# Substitutions in a minibinder against a DUF1829 protein

The starting design is a 74-residue minibinder that rests a helix, loops and a strand against a DUF1829 domain-containing protein from Limosilactobacillus. All structures and effects on binding are computed, and none has been tested by experiment.

Target sequence: MFVNNMFMLSSPNTTNVFLDDLKLFFETNNIRATQSVSFLGNSDLSHKFDFLISGFKDIPTRLIKTLSVSRNDSVFAKSILTDITQTRLIRDGLTKYYVFINDCSKENTKVHVNPDIITLFNQNDIIPVKYSERNKFVKELAV

Starting binder sequence: MSRRKLTMREAIKYGREFAKKRGIDNIDLPFVDTEEYPDTLIIHDKDSGKTVGSIKRTGELYDENKNLLELLAQ

Folding the sequences together gives this model.
Amino acid sequence: MFVNNMFMLSSPNTTNVFLDDLKLFFETNNIRATQSVSFLGNSDLSHKFDFLISGFKDIPTRLIKTLSVSRNDSVFAKSILTDITQTRLIRDGLTKYYVFINDCSKENTKVHVNPDIITLFNQNDIIPVKYSERNKFVKELAV
Amino acid sequence: MSRRKLTMREAIKYGREFAKKRGIDNIDLPFVDTEEYPDTLIIHDKDSGKTVGSIKRTGELYDENKNLLELLAQ
Repeated sequence: MFVNNMFMLSSPNTTNVFLDDLKLFFETNNIRATQSVSFLGNSDLSHKFDFLISGFKDIPTRLIKTLSVSRNDSVFAKSILTDITQTRLIRDGLTKYYVFINDCSKENTKVHVNPDIITLFNQNDIIPVKYSERNKFVKELAV
Repeated sequence: MSRRKLTMREAIKYGREFAKKRGIDNIDLPFVDTEEYPDTLIIHDKDSGKTVGSIKRTGELYDENKNLLELLAQ
């Protein structure tokens, strides 16, 4: 459960706040996302995603991870790549993978996203979505 | 006697059996851990776009209306 965006008592760390913002964005735009999903891999290791948007007939299942801009973002990006690569081994090709990148500061100013991370994702059929540009993806995620 | 949780493989096996009995061939079986669905396998029918059941790892099998159908054996 994660409803701390409705609490006044305390905010969790920055990652939790971004997940709440993203959940609200999905809800506001009629994007039917299930939070906190995982899939069992061949080695009994599970692979977790922050959101799942269910597929329907020819509409692919969309699996979503998140990434915040930080000094360690390259390490986290490689970890995301590993999880997605392993998930592909057990899922059909009618699955799309997105990484929502929190490029917005606490002051609502954009922060620079390392372009090598964008290149890494694009080279591996992972759709990088800067949070500041999220509205460009509403149509494809709302189905 | 205490009941152990189903393993993820056991839950997937039961989820596939549930779908097979209902003639649903195109499924997805994600595990979720949310307040509404704690530690639960969702049985999702990709042809209809709807959840058709769920299995808690504690063994409860539910239909799409959250009616308890069965307590699965361990």

On the binder's first helix, Met8, Arg9 and Ile12 gather around target Leu40, and Arg9 forms a salt bridge with target Asp44. In the following loop, Asp28 pairs with target Arg91, Pro30 lies against target Phe39 and Leu52, Phe31 shares a backbone hydrogen bond with target Ser38, and Val32 touches target Val37. Further along, binder His44 meets target Ser54, and binder Lys46 reaches target Lys57 and Asp92.

Each round alters the incumbent, the best design so far, and is judged against it. All substitutions are in the binder.

## Round 1: K46L and K56R

Problem: What happens with leucine at loop position 46 and arginine at strand position 56?

Solution: The pair is computed to be favorable and is carried forward. Leu46 gives up the salt bridge to target Asp92 but keeps the backbone hydrogen bond to target Lys57, so that charge pair appears dispensable. Position 56 has no lasting target contact either way. The contacts do not explain the gain.

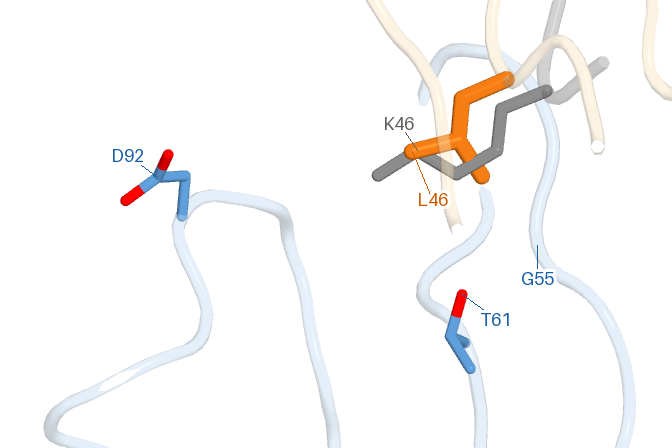
K46L beside target Gly55, Thr61 and Asp92, with the old side chain gray, the new one orange and target residues blue. These views use one predicted model apiece and draw its polar contacts as dashes; the text counts only contacts that most of the models share.

## Round 2: M8R, S48T and N65L

Problem: How does arginine in the first helix fare alongside threonine and leucine in loops?

Solution: The set is computed to be unfavorable, and the incumbent stays. Arg8 still meets target Leu40 but loses methionine's contact with target Ser46. Binder Val32 and His44 also lose their packing against target Val37 and Ser54, respectively. Position 48 still grazes target Phe56, and position 65 stays unengaged. Reduced packing may explain the result.

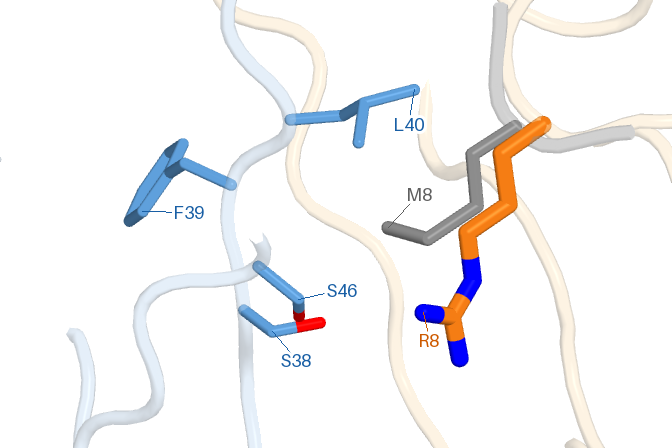
M8R with target Ser38, Phe39, Leu40 and Ser46.

## Round 3: H44Y

Problem: What does tyrosine do in place of histidine on the binder's first strand?

Solution: H44Y is computed to be strongly favorable and joins the incumbent. Like histidine in the preceding incumbent, Tyr44 rests on target Ser54 and hydrogen-bonds to the backbone of target Gly55. The larger ring may fit this patch more snugly, although no new contact appears and binder Val32 leaves target Val37.

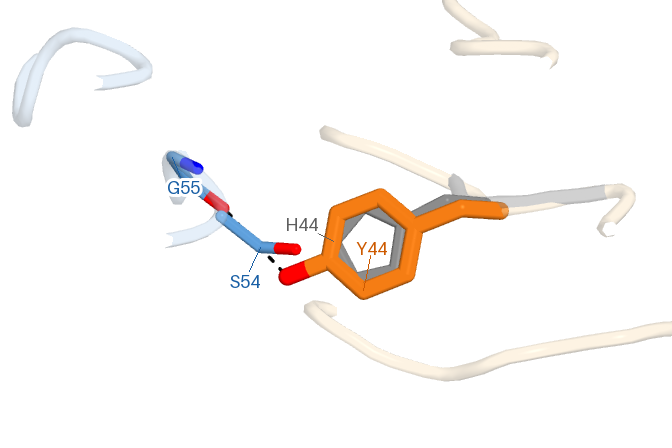
H44Y with target Ser54 and Gly55.

## Round 4: I12K and L46S

Problem: What follows when helix residue Ile12 becomes lysine and loop residue Leu46 becomes serine?

Solution: Computed to be strongly unfavorable, the pair is dropped. In the incumbent, Ile12 lies against target Leu40, and Leu46 now leans on target Gly55. The variant cannot be placed reliably on the target, so its contacts are unknown. Losing hydrophobic side chains at separate patches is a plausible cause.

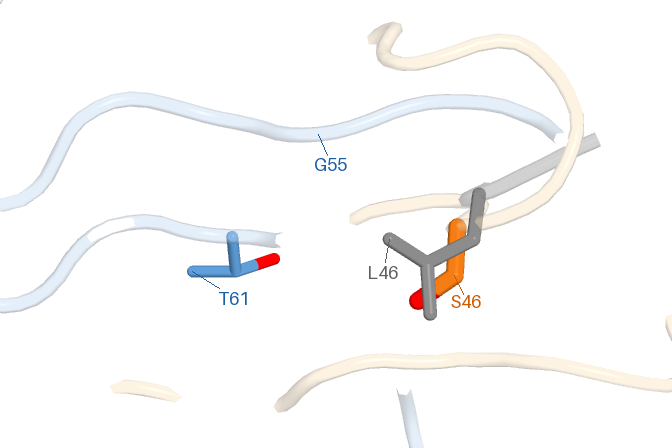
L46S with target Gly55 and Thr61.

## Round 5: G49M

Problem: What is the effect of methionine in place of glycine on the binder's second strand?

Solution: The effect is computed to be strongly unfavorable, so Gly49 stays. Methionine packs against target Phe56, which glycine only skims, so added contact is not necessarily an improvement. The binder may need glycine's small size or backbone freedom here.

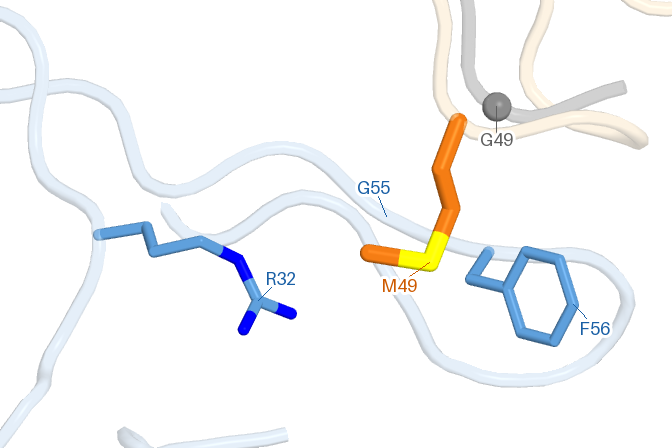
G49M with target Arg32, Gly55 and Phe56.

## Round 6: R9N, D47L and S48T

Problem: How does asparagine at helix position 9 combine with leucine and threonine at loop positions 47 and 48?

Solution: Together they are computed to be strongly unfavorable and are not kept. Asn9 still touches target Leu40, but this shorter, neutral side chain loses the salt bridge to target Asp44. Both loop positions remain marginal contacts near target Phe56. The lost charge pair is a likely contributor, though it is not tested alone.

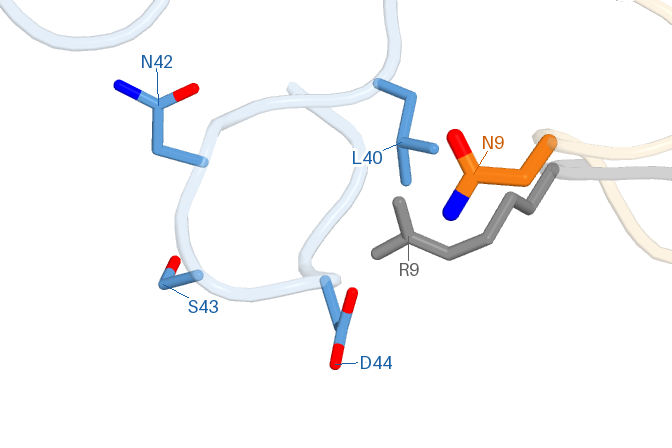
R9N with target Leu40, Asn42, Ser43 and Asp44.

## Round 7: R9L and I12K

Problem: What if leucine takes position 9 and lysine position 12, moving the positive charge one turn along the helix?

Solution: This arrangement is computed to be strongly unfavorable, and the incumbent holds. Both new residues contact target Leu40, but the salt bridge to target Asp44 is gone. Lys12 does not replace it and brings a charge near a hydrophobic side chain. Either change could carry the cost.

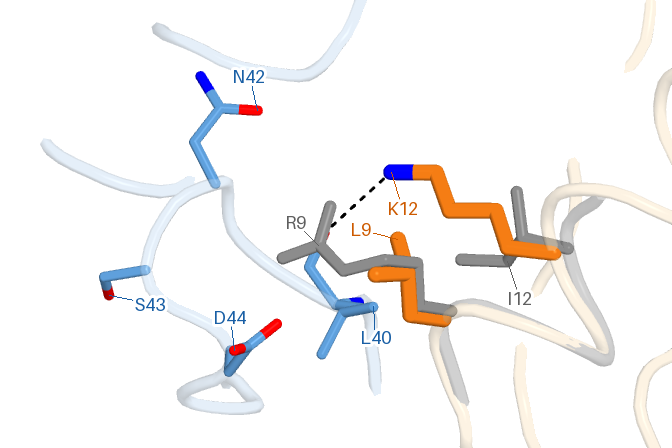
R9L and I12K with target Leu40, Asn42, Ser43 and Asp44.

## Round 8: I12L

Problem: What comes of exchanging Ile12 for its isomer leucine?

Solution: The exchange is computed to be roughly neutral, and Ile12 remains. Either side chain lies against target Leu40, suggesting that hydrophobic character matters more here than exact branching.

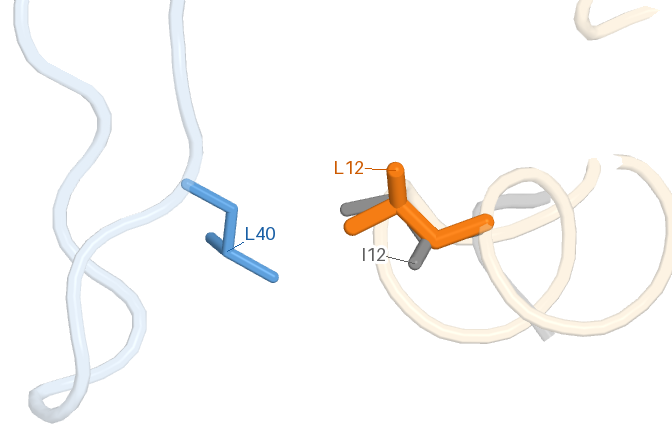
I12L with target Leu40.

## Round 9: L29V and Y44S

Problem: How does the design respond to valine at loop position 29 and serine at strand position 44?

Solution: The pair is computed to be strongly unfavorable and is set aside. Ser44 scarcely reaches target Ser54 and loses the hydrogen bond to target Gly55. Position 29 still brushes target Phe39, and binder Val32 regains target Val37. Round 3 points toward the missing tyrosine as a cause, but Val29 may contribute.

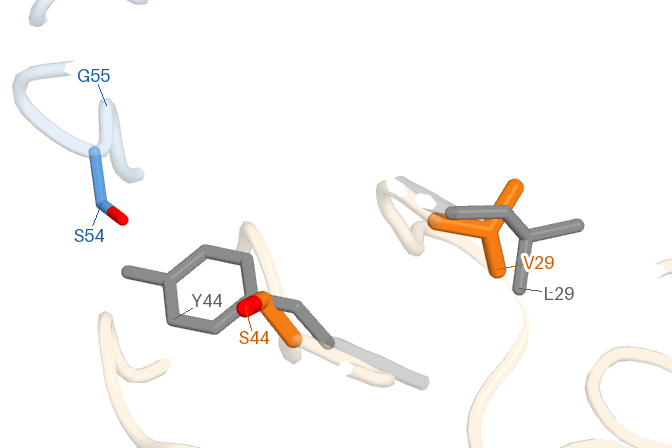
Y44S and L29V, shown with target Ser54 and Gly55.

## Round 10: T34N, I42V and L71N

Problem: What results from asparagine at loop position 34, with valine and asparagine at strand positions 42 and 71?

Solution: The combination is computed to be favorable and becomes the incumbent. Binder Asn34 hydrogen-bonds to the backbone of target Gln35, where threonine had no stable contact. Next door, binder Asp33 gains backbone hydrogen bonds with target Ser36, and binder Val32 settles against the target's own Thr34. Positions 42 and 71 remain unengaged. The better-attached loop probably explains the gain, although this round cannot separate the substitutions.

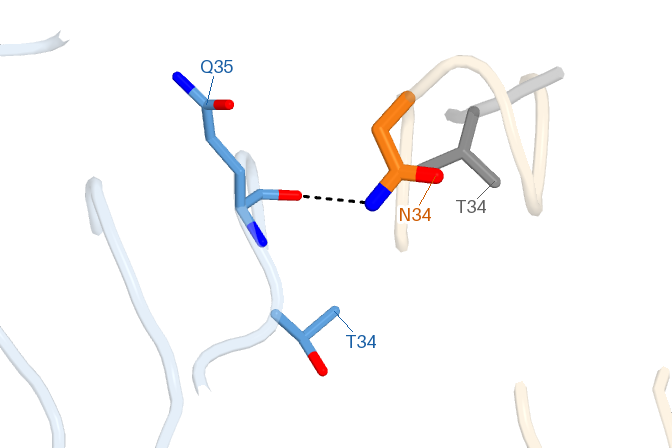
Binder T34N with target Thr34 and Gln35.

## Round 11: L46Q

Problem: How does polar glutamine compare with leucine at loop position 46?

Solution: The two are computed to be about equal, so Leu46 stays. Glutamine trades packing against target Gly55 for a hydrogen bond to target Thr61, and these may offset each other. The backbone bond to target Lys57 persists.

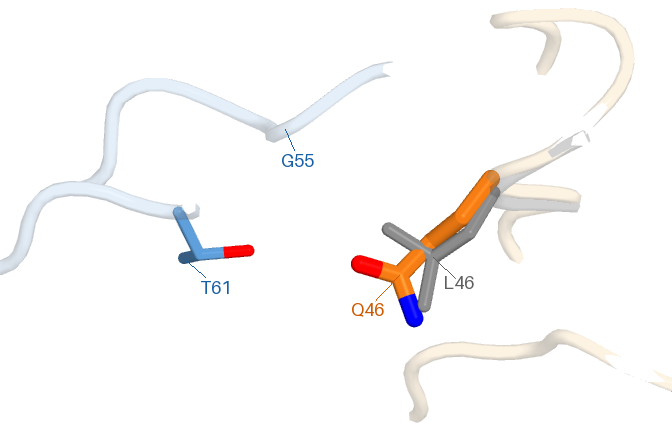
L46Q with target Gly55 and Thr61.

## Round 12: P30F

Problem: What happens when loop residue Pro30 becomes phenylalanine?

Solution: Little change is computed, and Pro30 is retained. Both rings lie against target Phe39 and Leu52. This hydrophobic patch seems to accept either shape without rewarding extra bulk.

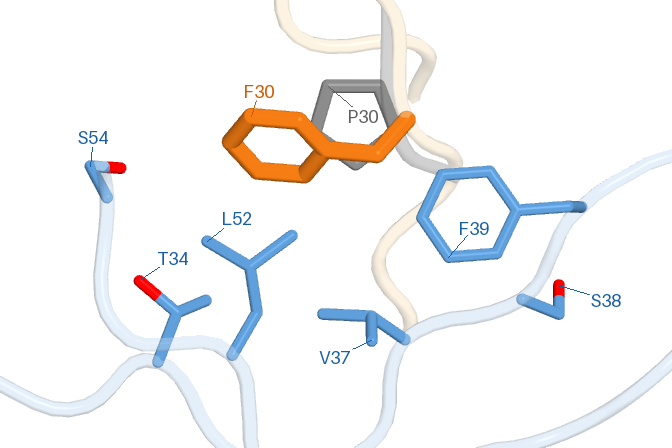
P30F with target Phe39, Leu52 and nearby residues.

## Round 13: N34V

Problem: What does valine do in place of the binder's Asn34?

Solution: N34V is computed to be strongly unfavorable, and Asn34 stays. Valine's side chain cannot hydrogen-bond and only grazes target Gln35. Binder Asp33 loses its bonds to target Ser36, while binder Val32 regains target Val37. This lone substitution supports the inference that asparagine holds the neighboring backbone against the target.

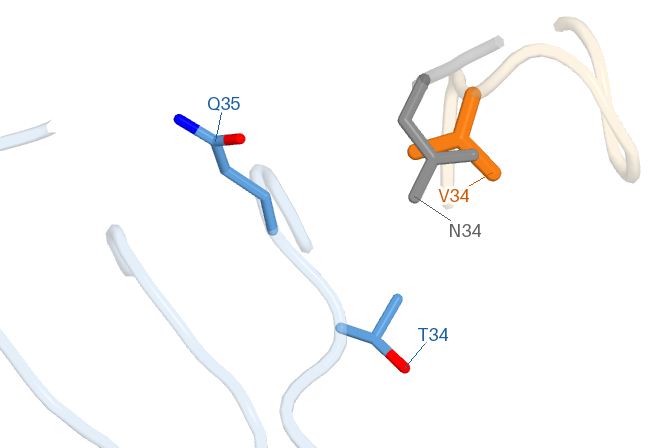
N34V with target Thr34 and Gln35.

## Round 14: I12H, D28S and L46F

Problem: How do histidine at helix position 12 and serine and phenylalanine at loop positions 28 and 46 fare?

Solution: They are computed to be strongly unfavorable and are discarded. His12 and binder Met8 both lose hold of target Leu40. Ser28 gives up the salt bridge to target Arg91 and merely brushes target Phe39. Phe46 still rests on target Gly55 but lacks the backbone bond to target Lys57. With several patches disturbed, no one substitution can be blamed.

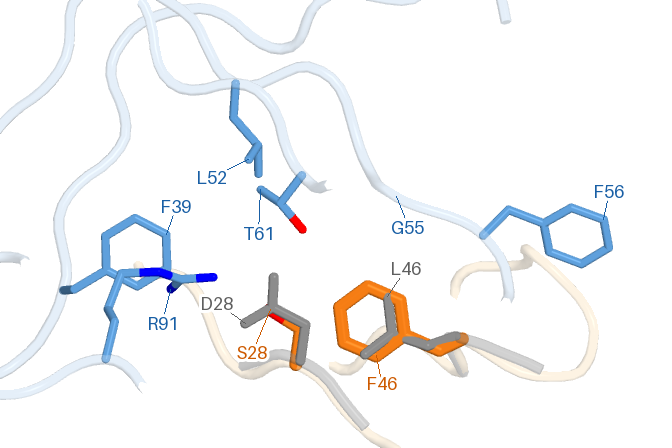
L46F and D28S with target Phe39, Leu52, Gly55, Phe56, Thr61 and Arg91.

## Round 15: M8D, L29W and D33R

Problem: What follows from aspartate at helix position 8, with tryptophan and arginine at loop positions 29 and 33?

Solution: The outcome is computed to be strongly unfavorable, leaving the incumbent in place. Asp8 keeps target Leu40 but loses target Ser46, as Arg8 does. Trp29 skims target Phe39 and now Ile90, and Arg33 preserves the backbone bonds to target Ser36. Binder Pro30 gains target Val37, while Tyr44 shifts its hydrogen bond from target Gly55 to target Thr34. Poorer helix packing and this shift may both count.

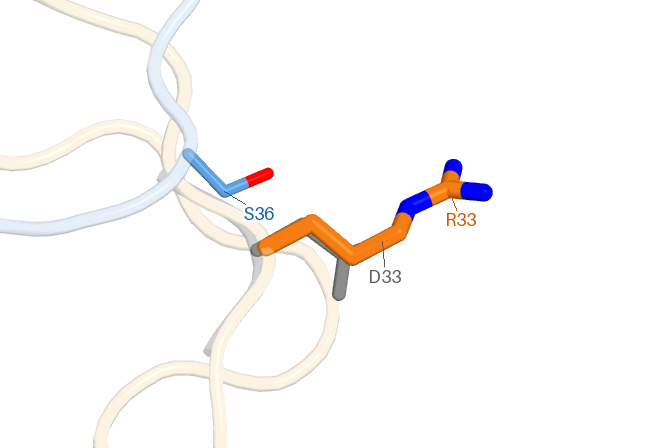
D33R with target Ser36.

## Round 16: S48I

Problem: What is the effect of isoleucine in place of loop residue Ser48?

Solution: It is computed to be essentially neutral, and Ser48 remains. Both side chains hardly touch target Phe56, so the added hydrophobic surface probably finds little to cover.

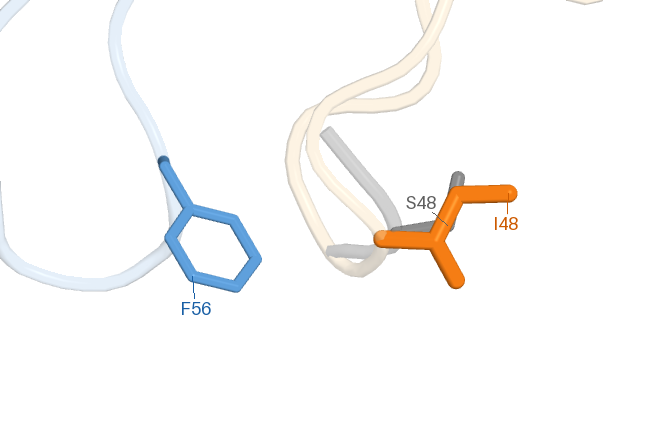
S48I with target Phe56.

## Round 17: L29R

Problem: How does arginine compare with leucine at loop position 29?

Solution: Arginine is computed to be strongly unfavorable, so Leu29 stays. It keeps leucine's faint contact with target Phe39 and adds another with target Ile90. Farther away, binder Tyr44 leaves target Ser54 and Gly55 to hydrogen-bond with target Thr34, and binder Leu46 lifts off target Gly55. Despite little direct contact, Leu29 may help set how the binder sits.

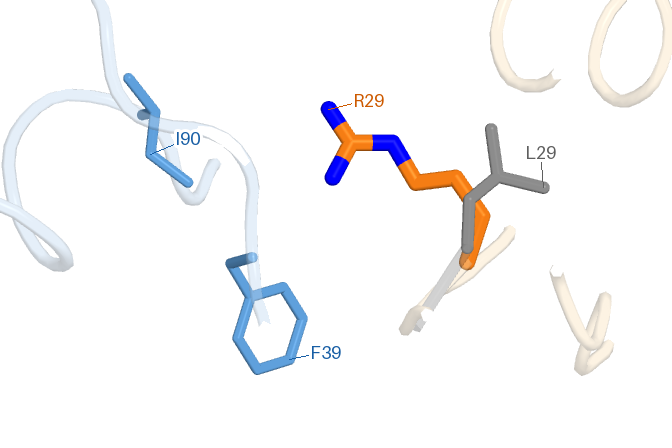
L29R with target Phe39 and Ile90.

## The final design

The best design overall comes from round 10 and carries T34N, I42V, H44Y, K46L, K56R and L71N. It is computed to be strongly favorable relative to the start, with a confidently predicted interface.

Final binder sequence: MSRRKLTMREAIKYGREFAKKRGIDNIDLPFVDNEEYPDTLVIYDLDSGKTVGSIRRTGELYDENKNLLENLAQ

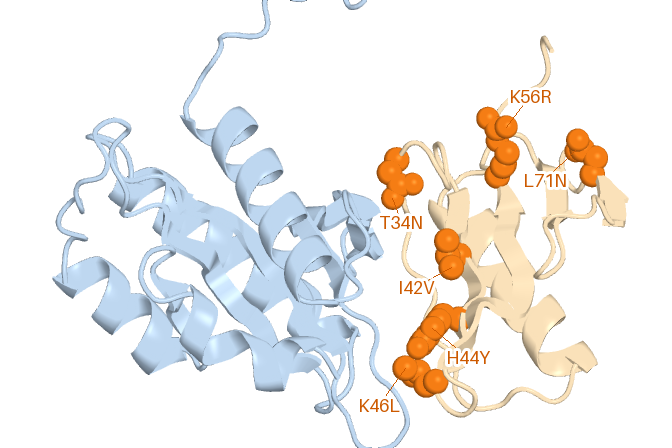
The final complex, with the target pale blue, the binder pale orange and side chains that differ from the start as orange spheres.

## What this target wants from a binder

Around target Leu40, the predictions favor a helix with methionine at position 8, isoleucine or leucine at 12, and Arg9 reaching target Asp44. Every variant with a charge at 8 or 12, or without Arg9, fares worse, though always alongside other substitutions.

In the following loop, they favor a hydrophobic ring at position 30 over target Phe39 and Leu52, backbone hydrogen bonds from positions 31 and 33 to target Ser38 and Ser36, and Asn34 bonding to target Gln35. The best design also keeps Asp28 paired with target Arg91.

At target Ser54 and Gly55, binder Tyr44 gives the clearest predicted gain. Position 46 accepts leucine or glutamine, both keeping the backbone bond to target Lys57, and position 48 accepts serine or isoleucine. The predictions argue against valine at 34, methionine at 49 and arginine at 29. Gly49 and Leu29 appear worth keeping even though they scarcely touch the target.